# Designing a minibinder against a Cellulosilyticum hemerythrin-like metal-binding protein

Target, possibly one domain of the full protein: MKWKSSYAIGVEAIDKQHERLFDISERIEELFLLPGHMDKFDEIVEIIEELKAYVIYHFNEEQQLMEKIQYPKYFSHLVEHQDFIEKINDFDLHELDHAQQQQLRELVDFIMTWLVEHVLEKDKAFATYCREKNM

Starting binder: RRRRRRRIRRRIRRLAEKFREAYSERIRWLESRGLSEEGVAELIGLLSEEAIERRFERYEEEEGFFDEAALADRLDDFFEARIARARR

Predicted starting complex, target first:
């Protein structure tokens, strides 16, 4: 999935983290498109683990900022993040075999689709709050 | 069925604990910004573990399914309204 400038919320540090998430997902997609991608299974799993780790890092950074400014929807944001992390961790990548590469693509698509929807609705609302408070 | 209800109740208890932690910090912040002692007491009174758990349970019953994020959003809306009243 490709980054679009319309996804920017106007909080520089957070926007850069969102861009990084898309960069990682594009690296995964490029491997799926290469001839002989079956030989790249372990590499794809490794980059998916990188994506999952960066999501957790990004959520922690976002939550710290929301807590610092006392964002009114901080708690529901925190719960939404926790719920998503639980869902992506329910995928046990280490129990998949090489014939299950479609499930790897489905996980990445789920992660990125969720992130875009979260950014467009919830993170933009947060950015609007920051601008109204002159932050 | 009973096992499913126990899991839901346990998750509600965990949500209530996190909610109380987050809003306790918010109330202290509001107090430092001039919220009255009566306003602080009112909001703290809403943070009892049993009151929050009962409200989550009521929301879950109204929804007909368990969605933690949706329940949390409704509780945020409730508390925002009570904060607004306390600040008047």
């Amino acid at each position: 999935m490709k980054w679009k400038s319309s996804y920017a919320i106007g909080v520089e540090a957070i926007d850069k983290q969102h861009e990084r998430l898309f960069d990682i997902s594009e690296r995964i997609e490029e491997l799926f498109l290469l001839p002989g991608h079956m030989d790249k299974f372990d590499e794809i799993v490794e980059i998916i683990e990188e994506l999952k780790a960066y999501v957790i890092y990004h959520f922690n950074e976002e939550q710290q900022l929301m807590e610092k400014i006392q964002y009114p929807k901080y708690f529901s944001h925190l719960v939404e993040h926790q719920d998503f992390i639980e869902k992506i961790n329910d995928f046990d990548l280490h129990e998949l075999d090489h014939a299950q590469q479609q499930q790897l693509r489905e996980l990445v698509d789920f992660i990125m689709t969720w992130l875009v929807e979260h950014v467009l609705e919830k993170d933009k609302a947060f950015a609007t709050y920051c601008r109204e408070k002159n932050m | 069925r009973r096992r499913r209800r126990r899991r839901i109740r346990r998750r509600i208890r965990r949500l209530a604990e996190k909610f109380r932690e987050a809003y306790s910090e918010r109330i202290r912040w509001l107090e430092s910004r001039g919220l009255s002692e009566e306003g602080v007491a009112e909001l703290i009174g809403l943070l009892s573990e049993e009151a929050i758990e009962r409200r989550f349970e009521r929301y879950e019953e109204e929804e007909g399914f368990f969605d933690e994020a949706a329940l949390a959003d409704r509780l945020d809306d409730f508390f925002e309204a009570r904060i607004a009243r306390a600040r008047r």

All structures and binding outcomes here are computational estimates, and none has been measured.

## Variant 1

With p.Glu25Leu and p.Asp77Ser, the binder is predicted to bind worse. The first replacement removes a negative charge near target Glu67, while the second gives up a salt bridge to target Lys73. That loss may outweigh any relief, but the variant has no reliable pose to inspect.

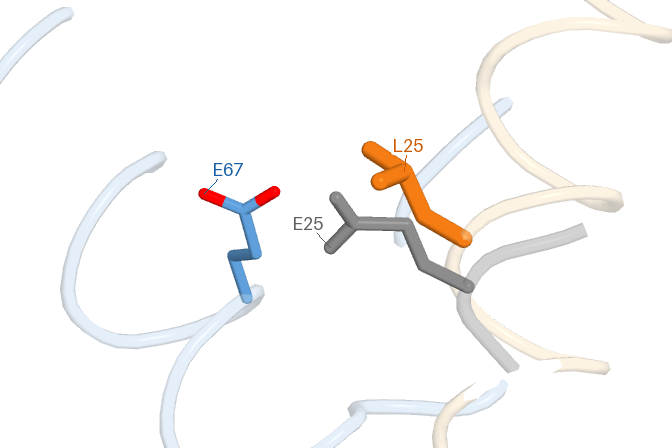
Binder p.Glu25Leu near target Glu67, with the old side chain gray, the new one orange and target residues blue. Throughout, dashed lines are the polar contacts of just the one model drawn; the text counts only contacts that most of the models share.

## Variant 2

Combining p.Arg11Ser, p.Arg26Met and p.Asp76Gly is computed to be strongly unfavorable. In the parent sequence, Arg11 pairs with target Glu86, Arg26 rests on target Gln70 and Pro72, and Asp76 hydrogen-bonds to target Ser76. Glycine also tends to loosen helices. The docking becomes uncertain, and any of the three could be responsible.

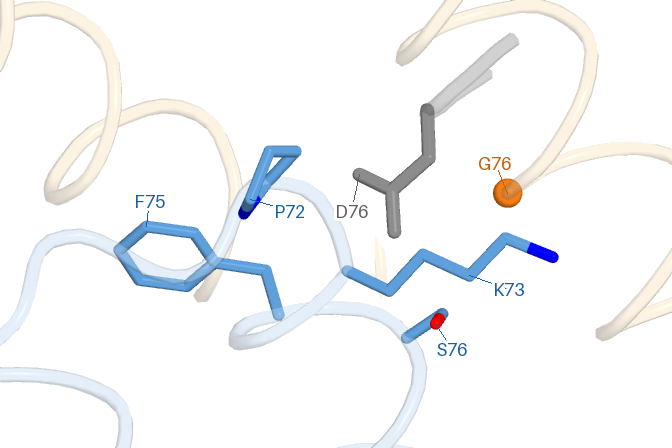
Binder p.Asp76Gly beside target Pro72, Lys73, Phe75 and Ser76.

## Variant 3

For p.Phe56Met with p.Ala72Val, predicted binding is much weaker. Phe56 in helix 3 and Ala72 in helix 4 both touch target Phe75 in the parent sequence. Losing a ring and adding a branched side chain may spoil that fit, though no dependable complex emerges.

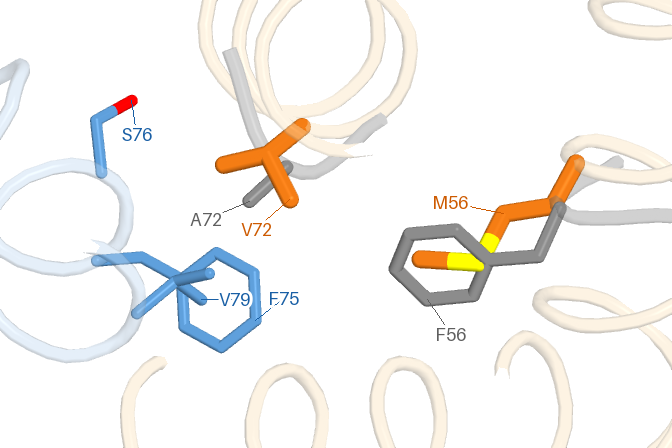
Binder p.Ala72Val and p.Phe56Met around target Phe75, Ser76 and Val79.

## Variant 4

The pair p.Tyr23Leu and p.Asp73Leu is expected to hurt. Binder Tyr23 hydrogen-bonds to the backbone of target Pro72, and binder Asp73 forms a salt bridge with target Lys73. Leucine's side chain can do neither, which may be why the pose is unresolved.

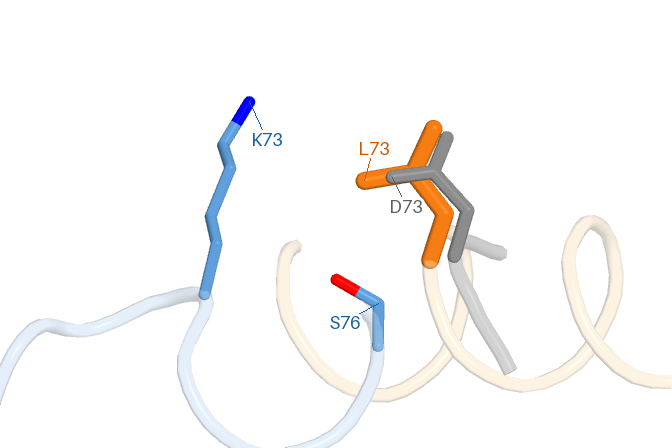
Binder p.Asp73Leu next to target Lys73 and Ser76.

## Variant 5

The predicted effect of p.Trp29Ala and p.Ala69Gly is negative. These truncations remove side chains that lie against target Gln70 and Glu80, respectively. Less contact surface or a floppier helix 4 could explain it, but the binder cannot be placed with confidence.

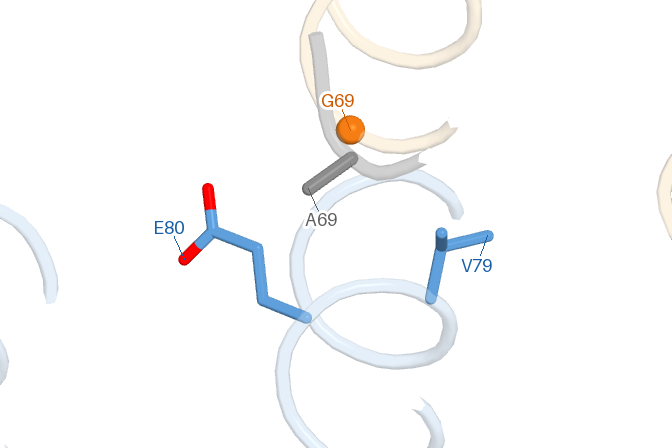
Binder p.Ala69Gly by target Val79 and Glu80.

## Variant 6

A binder carrying p.Phe19Asp and p.Trp29Thr is predicted to bind far worse. Helix 1 loses the rings that meet target Phe75 and Gln70, and no trustworthy pose remains. A carboxylate beside Phe75 would plausibly be costly, since it must shed water without gaining a partner.

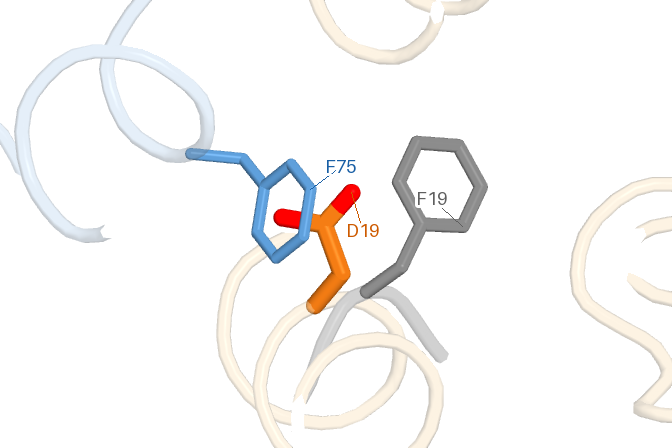
Binder p.Phe19Asp near target Phe75, with the variant laid onto the parent sequence's pose.

## Variant 7

Together, p.Phe56His and p.Ala69Ser are expected to hurt badly. Both add polarity where the binder has nonpolar contacts, with target Phe75 and Glu80 respectively. The pose is uncertain, but this result and variant 3 suggest that Phe56 is hard to substitute.

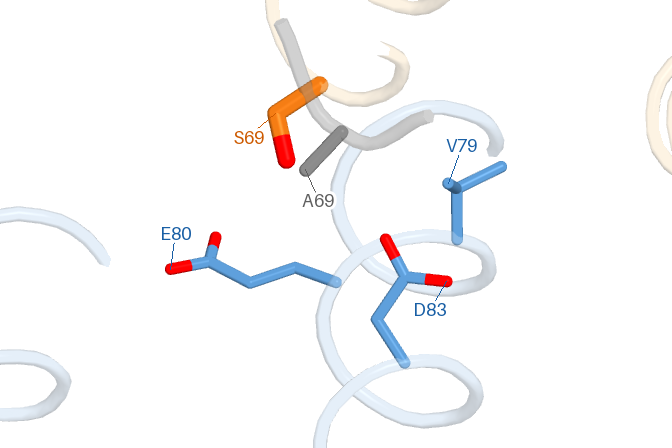
Binder p.Ala69Ser facing target Val79, Glu80 and Asp83.

## Variant 8

With p.Lys18Leu and p.Arg33Gln, predicted binding is stronger. Binder position 18 trades a hydrogen bond to target Gln82 for packing against target Phe75, and binder Glu25 no longer sits close to target Glu67. Position 33 makes no lasting contact either way, so covering the aromatic ring is the likelier explanation. Both replacements enter the parent sequence.

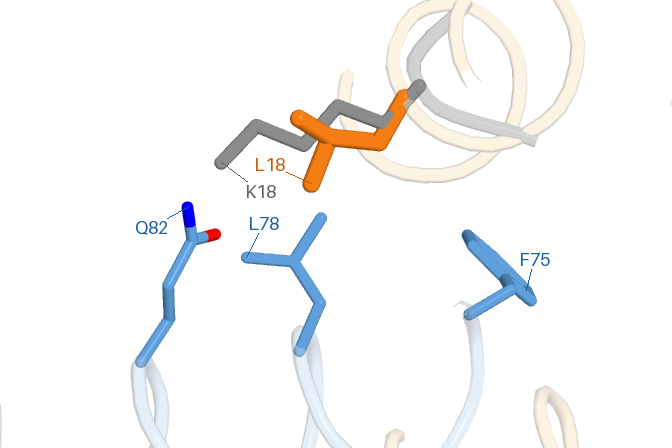
Binder p.Lys18Leu among target Phe75, Leu78 and Gln82.

## Variant 9

Introducing p.Leu18Ile and p.Glu80Leu is computed to be unfavorable. Ile18 reaches target Leu78 and Gln82 as well as Phe75, and Leu80 keeps the contact with target Pro72. A backbone hydrogen bond between binder Asp73 and target Lys73 disappears, but the contacts otherwise offer little explanation.

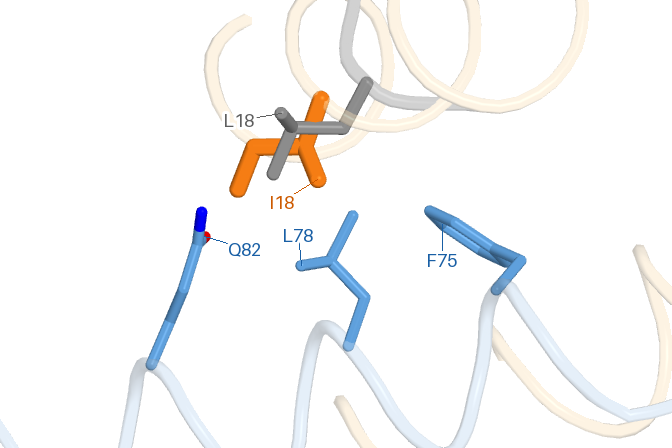
Binder p.Leu18Ile with target Phe75, Leu78 and Gln82.

## Variant 10

The combination of p.Leu18Met, p.Ala72Tyr and p.Glu80Phe is predicted to bind worse. Met18 leaves target Phe75 for Leu78, Val79 and Gln82, while both new rings keep their predecessors' partners. Binder Asp76 and Arg87 gain hydrogen bonds, but Arg11, Tyr23 and Asp73 lose polar links, suggesting that the added bulk shifts the interface.

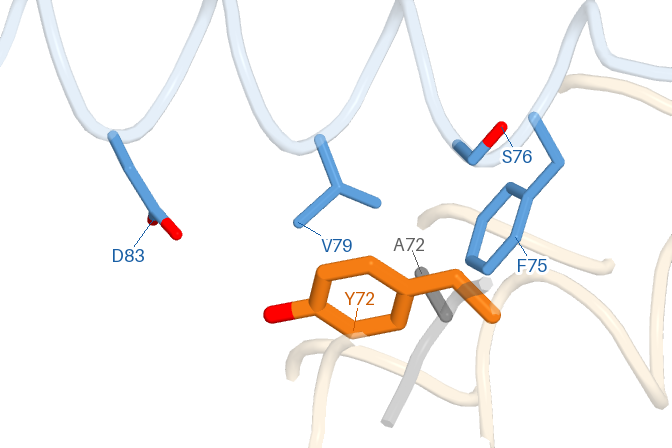
Binder p.Ala72Tyr against target Phe75, Ser76, Val79 and Asp83.

## Variant 11

The predicted effect of p.Glu25Arg and p.Phe78Trp is positive. Glu25 has no persistent partner in the parent sequence, whereas Arg25 lies along target Glu67 and forms a salt bridge with it. Binder Arg14 also gains a hydrogen bond to target Gln82. Matching the target's charge probably helps, although Trp78, away from the interface, could act through the fold. Both replacements are carried forward.

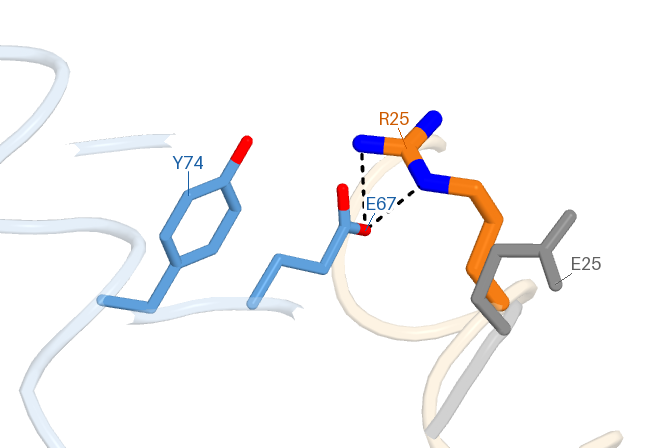
Binder p.Glu25Arg alongside target Glu67 and Tyr74.

## Variant 12

For p.Phe19Lys, p.Phe56Met and p.Glu80Tyr, predicted binding is far weaker, with no credible pose. Two binder rings that touch target Phe75 are removed, and a new one replaces the glutamate on target Pro72. As in variants 3, 6 and 7, disturbing the nonpolar cover of Phe75 is the likely cost.

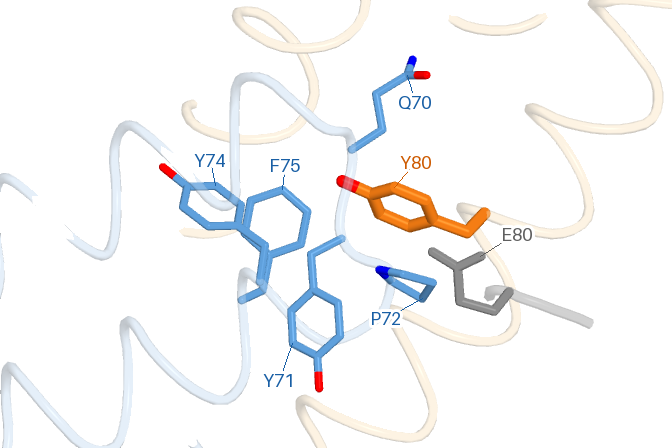
Binder p.Glu80Tyr near target Gln70, Tyr71, Pro72, Tyr74 and Phe75.

## Variant 13

The set p.Arg25Gln, p.Ala72Glu and p.Asp77Ser is computed to be highly unfavorable. Gln25 and Ser77 lose the salt bridges to target Glu67 and Lys73, while Glu72 puts a charge against target Phe75, Ser76 and Val79. Binder Arg11 switches from target Glu86 to Asp83, and binder Arg14 and Tyr23 lose hydrogen bonds. The damage may well be cumulative.

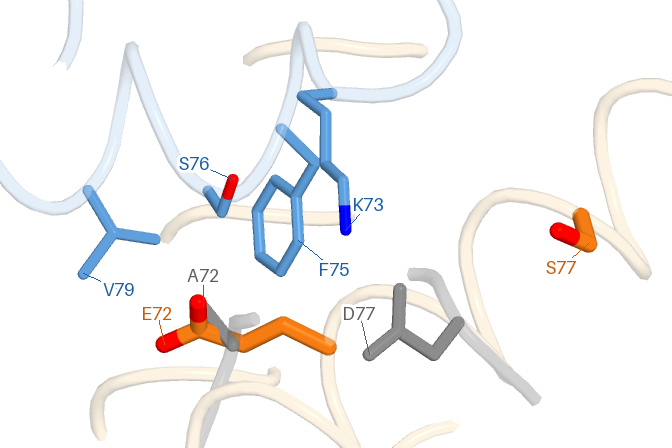
Binder p.Ala72Glu and p.Asp77Ser with target Lys73, Phe75, Ser76 and Val79.

## Variant 14

Making p.Arg13Glu, p.Ala22Val and p.Tyr59Thr is expected to help. In the parent sequence Ala22 touches only target Tyr74, while Val22 reaches Phe75 too, and binder Leu18 picks up target Leu78. A modest increase in size seems to fill space beside the rings, though positions 13 and 59 may contribute without steadily touching the target. All three join the parent sequence.

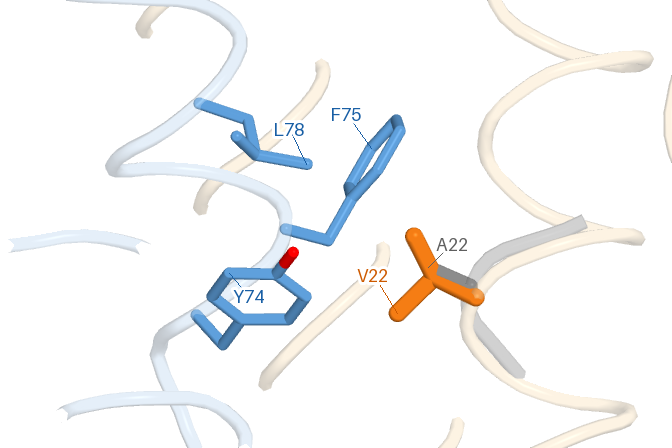
Binder p.Ala22Val beside target Tyr74, Phe75 and Leu78.

## Variant 15

With p.Arg25Tyr and p.Asp76Glu, predicted binding is essentially unchanged. Tyr25 rests on target Glu67 and Gln70 but gives up the salt bridge. The longer Glu76 gains one with target Lys73 and adds hydrogen bonds to the backbone of target Tyr74 and Phe75. These effects may cancel, and the parent sequence stays as it is.

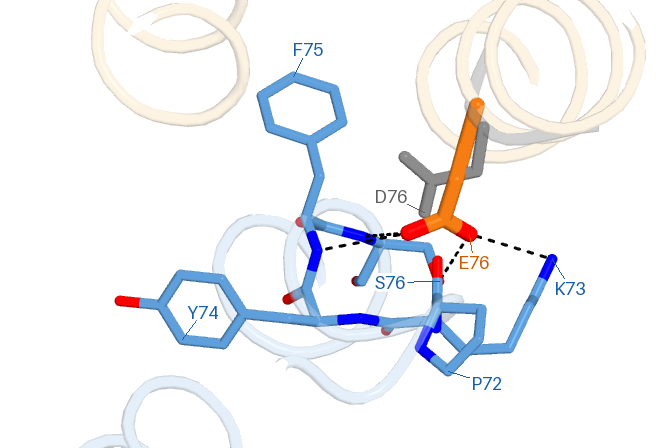
Binder p.Asp76Glu along target Pro72 through Ser76.

## Variant 16

Pairing p.Glu68Phe with p.Ala72Met gives much weaker predicted binding. Phe68 removes a like charge near target Asp83 but only grazes that residue. Met72 keeps alanine's partners and binder Arg11 gains a salt bridge to Asp83, yet binder Phe56 loses target Phe75. The larger side chains may be pushing that ring away.

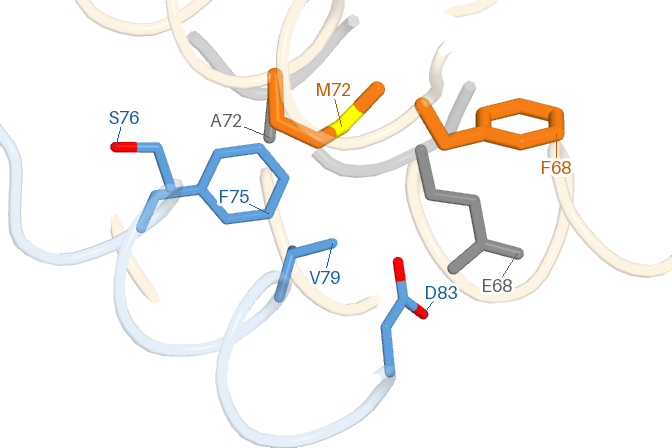
Binder p.Ala72Met and p.Glu68Phe near target Phe75, Ser76, Val79 and Asp83.

## Variant 17

The replacements p.Arg26His and p.Ala69Glu are expected to hurt. Arg26 hydrogen-bonds to both the side chain and backbone of target Gln70, and His26 loses the backbone bond. Where Ala69 just brushes target Val79, Glu69 presses against target Glu80, so charge repulsion probably adds to the cost.

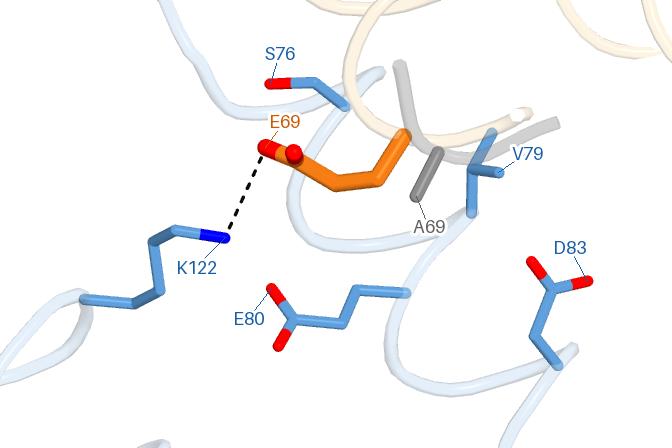
Binder p.Ala69Glu amid target Ser76, Val79, Glu80, Asp83 and Lys122.

## Variant 18

A binder with p.Arg11Tyr, p.Val22Met and p.Ala72Gln is predicted to bind much worse. Tyrosine cannot maintain the salt bridge to target Glu86, and the other two replacements lengthen side chains that already touch target Phe75. Crowding is plausible, but the pose is too uncertain to tell.

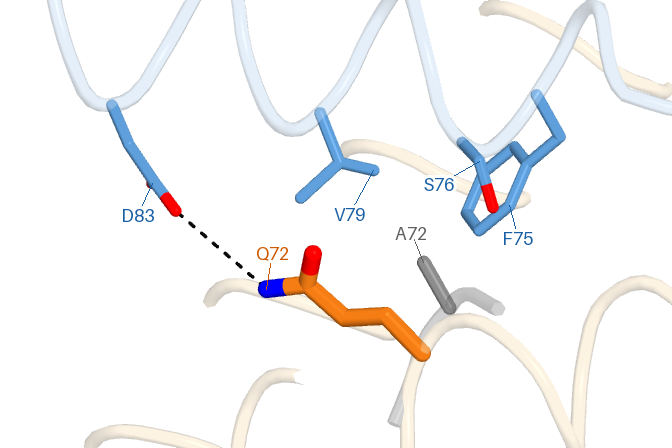
Binder p.Ala72Gln by target Phe75, Ser76, Val79 and Asp83.

## What the predictions favor

The best design is variant 14, which has a confidently modelled interface and is predicted to bind far better than the start. It carries p.Arg13Glu, p.Lys18Leu, p.Ala22Val, p.Glu25Arg, p.Arg33Gln, p.Tyr59Thr and p.Phe78Trp.

Final binder: RRRRRRRIRRRIERLAELFREVYSRRIRWLESQGLSEEGVAELIGLLSEEAIERRFERTEEEEGFFDEAALADRLDDWFEARIARARR

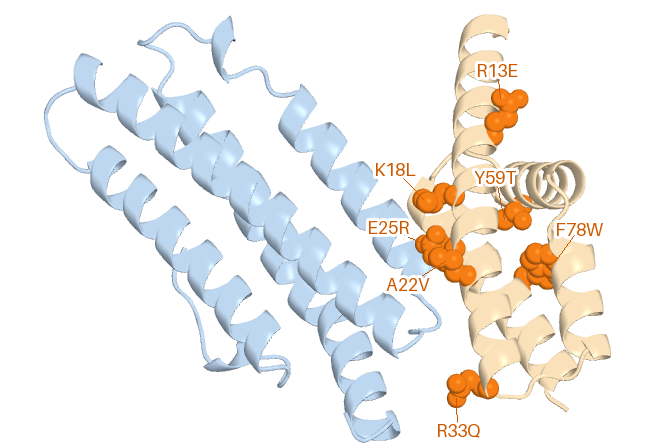
The final complex, with the target pale blue, the binder pale orange and side chains that differ from the start as orange spheres.

Every variant changes several residues, so preferences at single positions are inferences. The predictions favor a close-fitting nonpolar surface around target Phe75, built from binder Leu18, Phe19, Val22, Phe56 and Ala72, with Leu15 on target Val79.

Around that center, they favor complementary polar groups: binder Arg11 for target Glu86, Arg25 for Glu67, Asp73 and Asp77 for Lys73, and an acidic residue at 76 for Ser76. Binder Tyr23 and Arg26 supply hydrogen bonds to target Pro72 and Gln70, while Trp29 rests on Gln70.

They argue against replacing binder Phe19 or Phe56, enlarging Ala72, putting an acid at 69 opposite target Glu80, or giving up salt bridges with nothing in return. Extra contacts alone do not reliably improve predicted binding.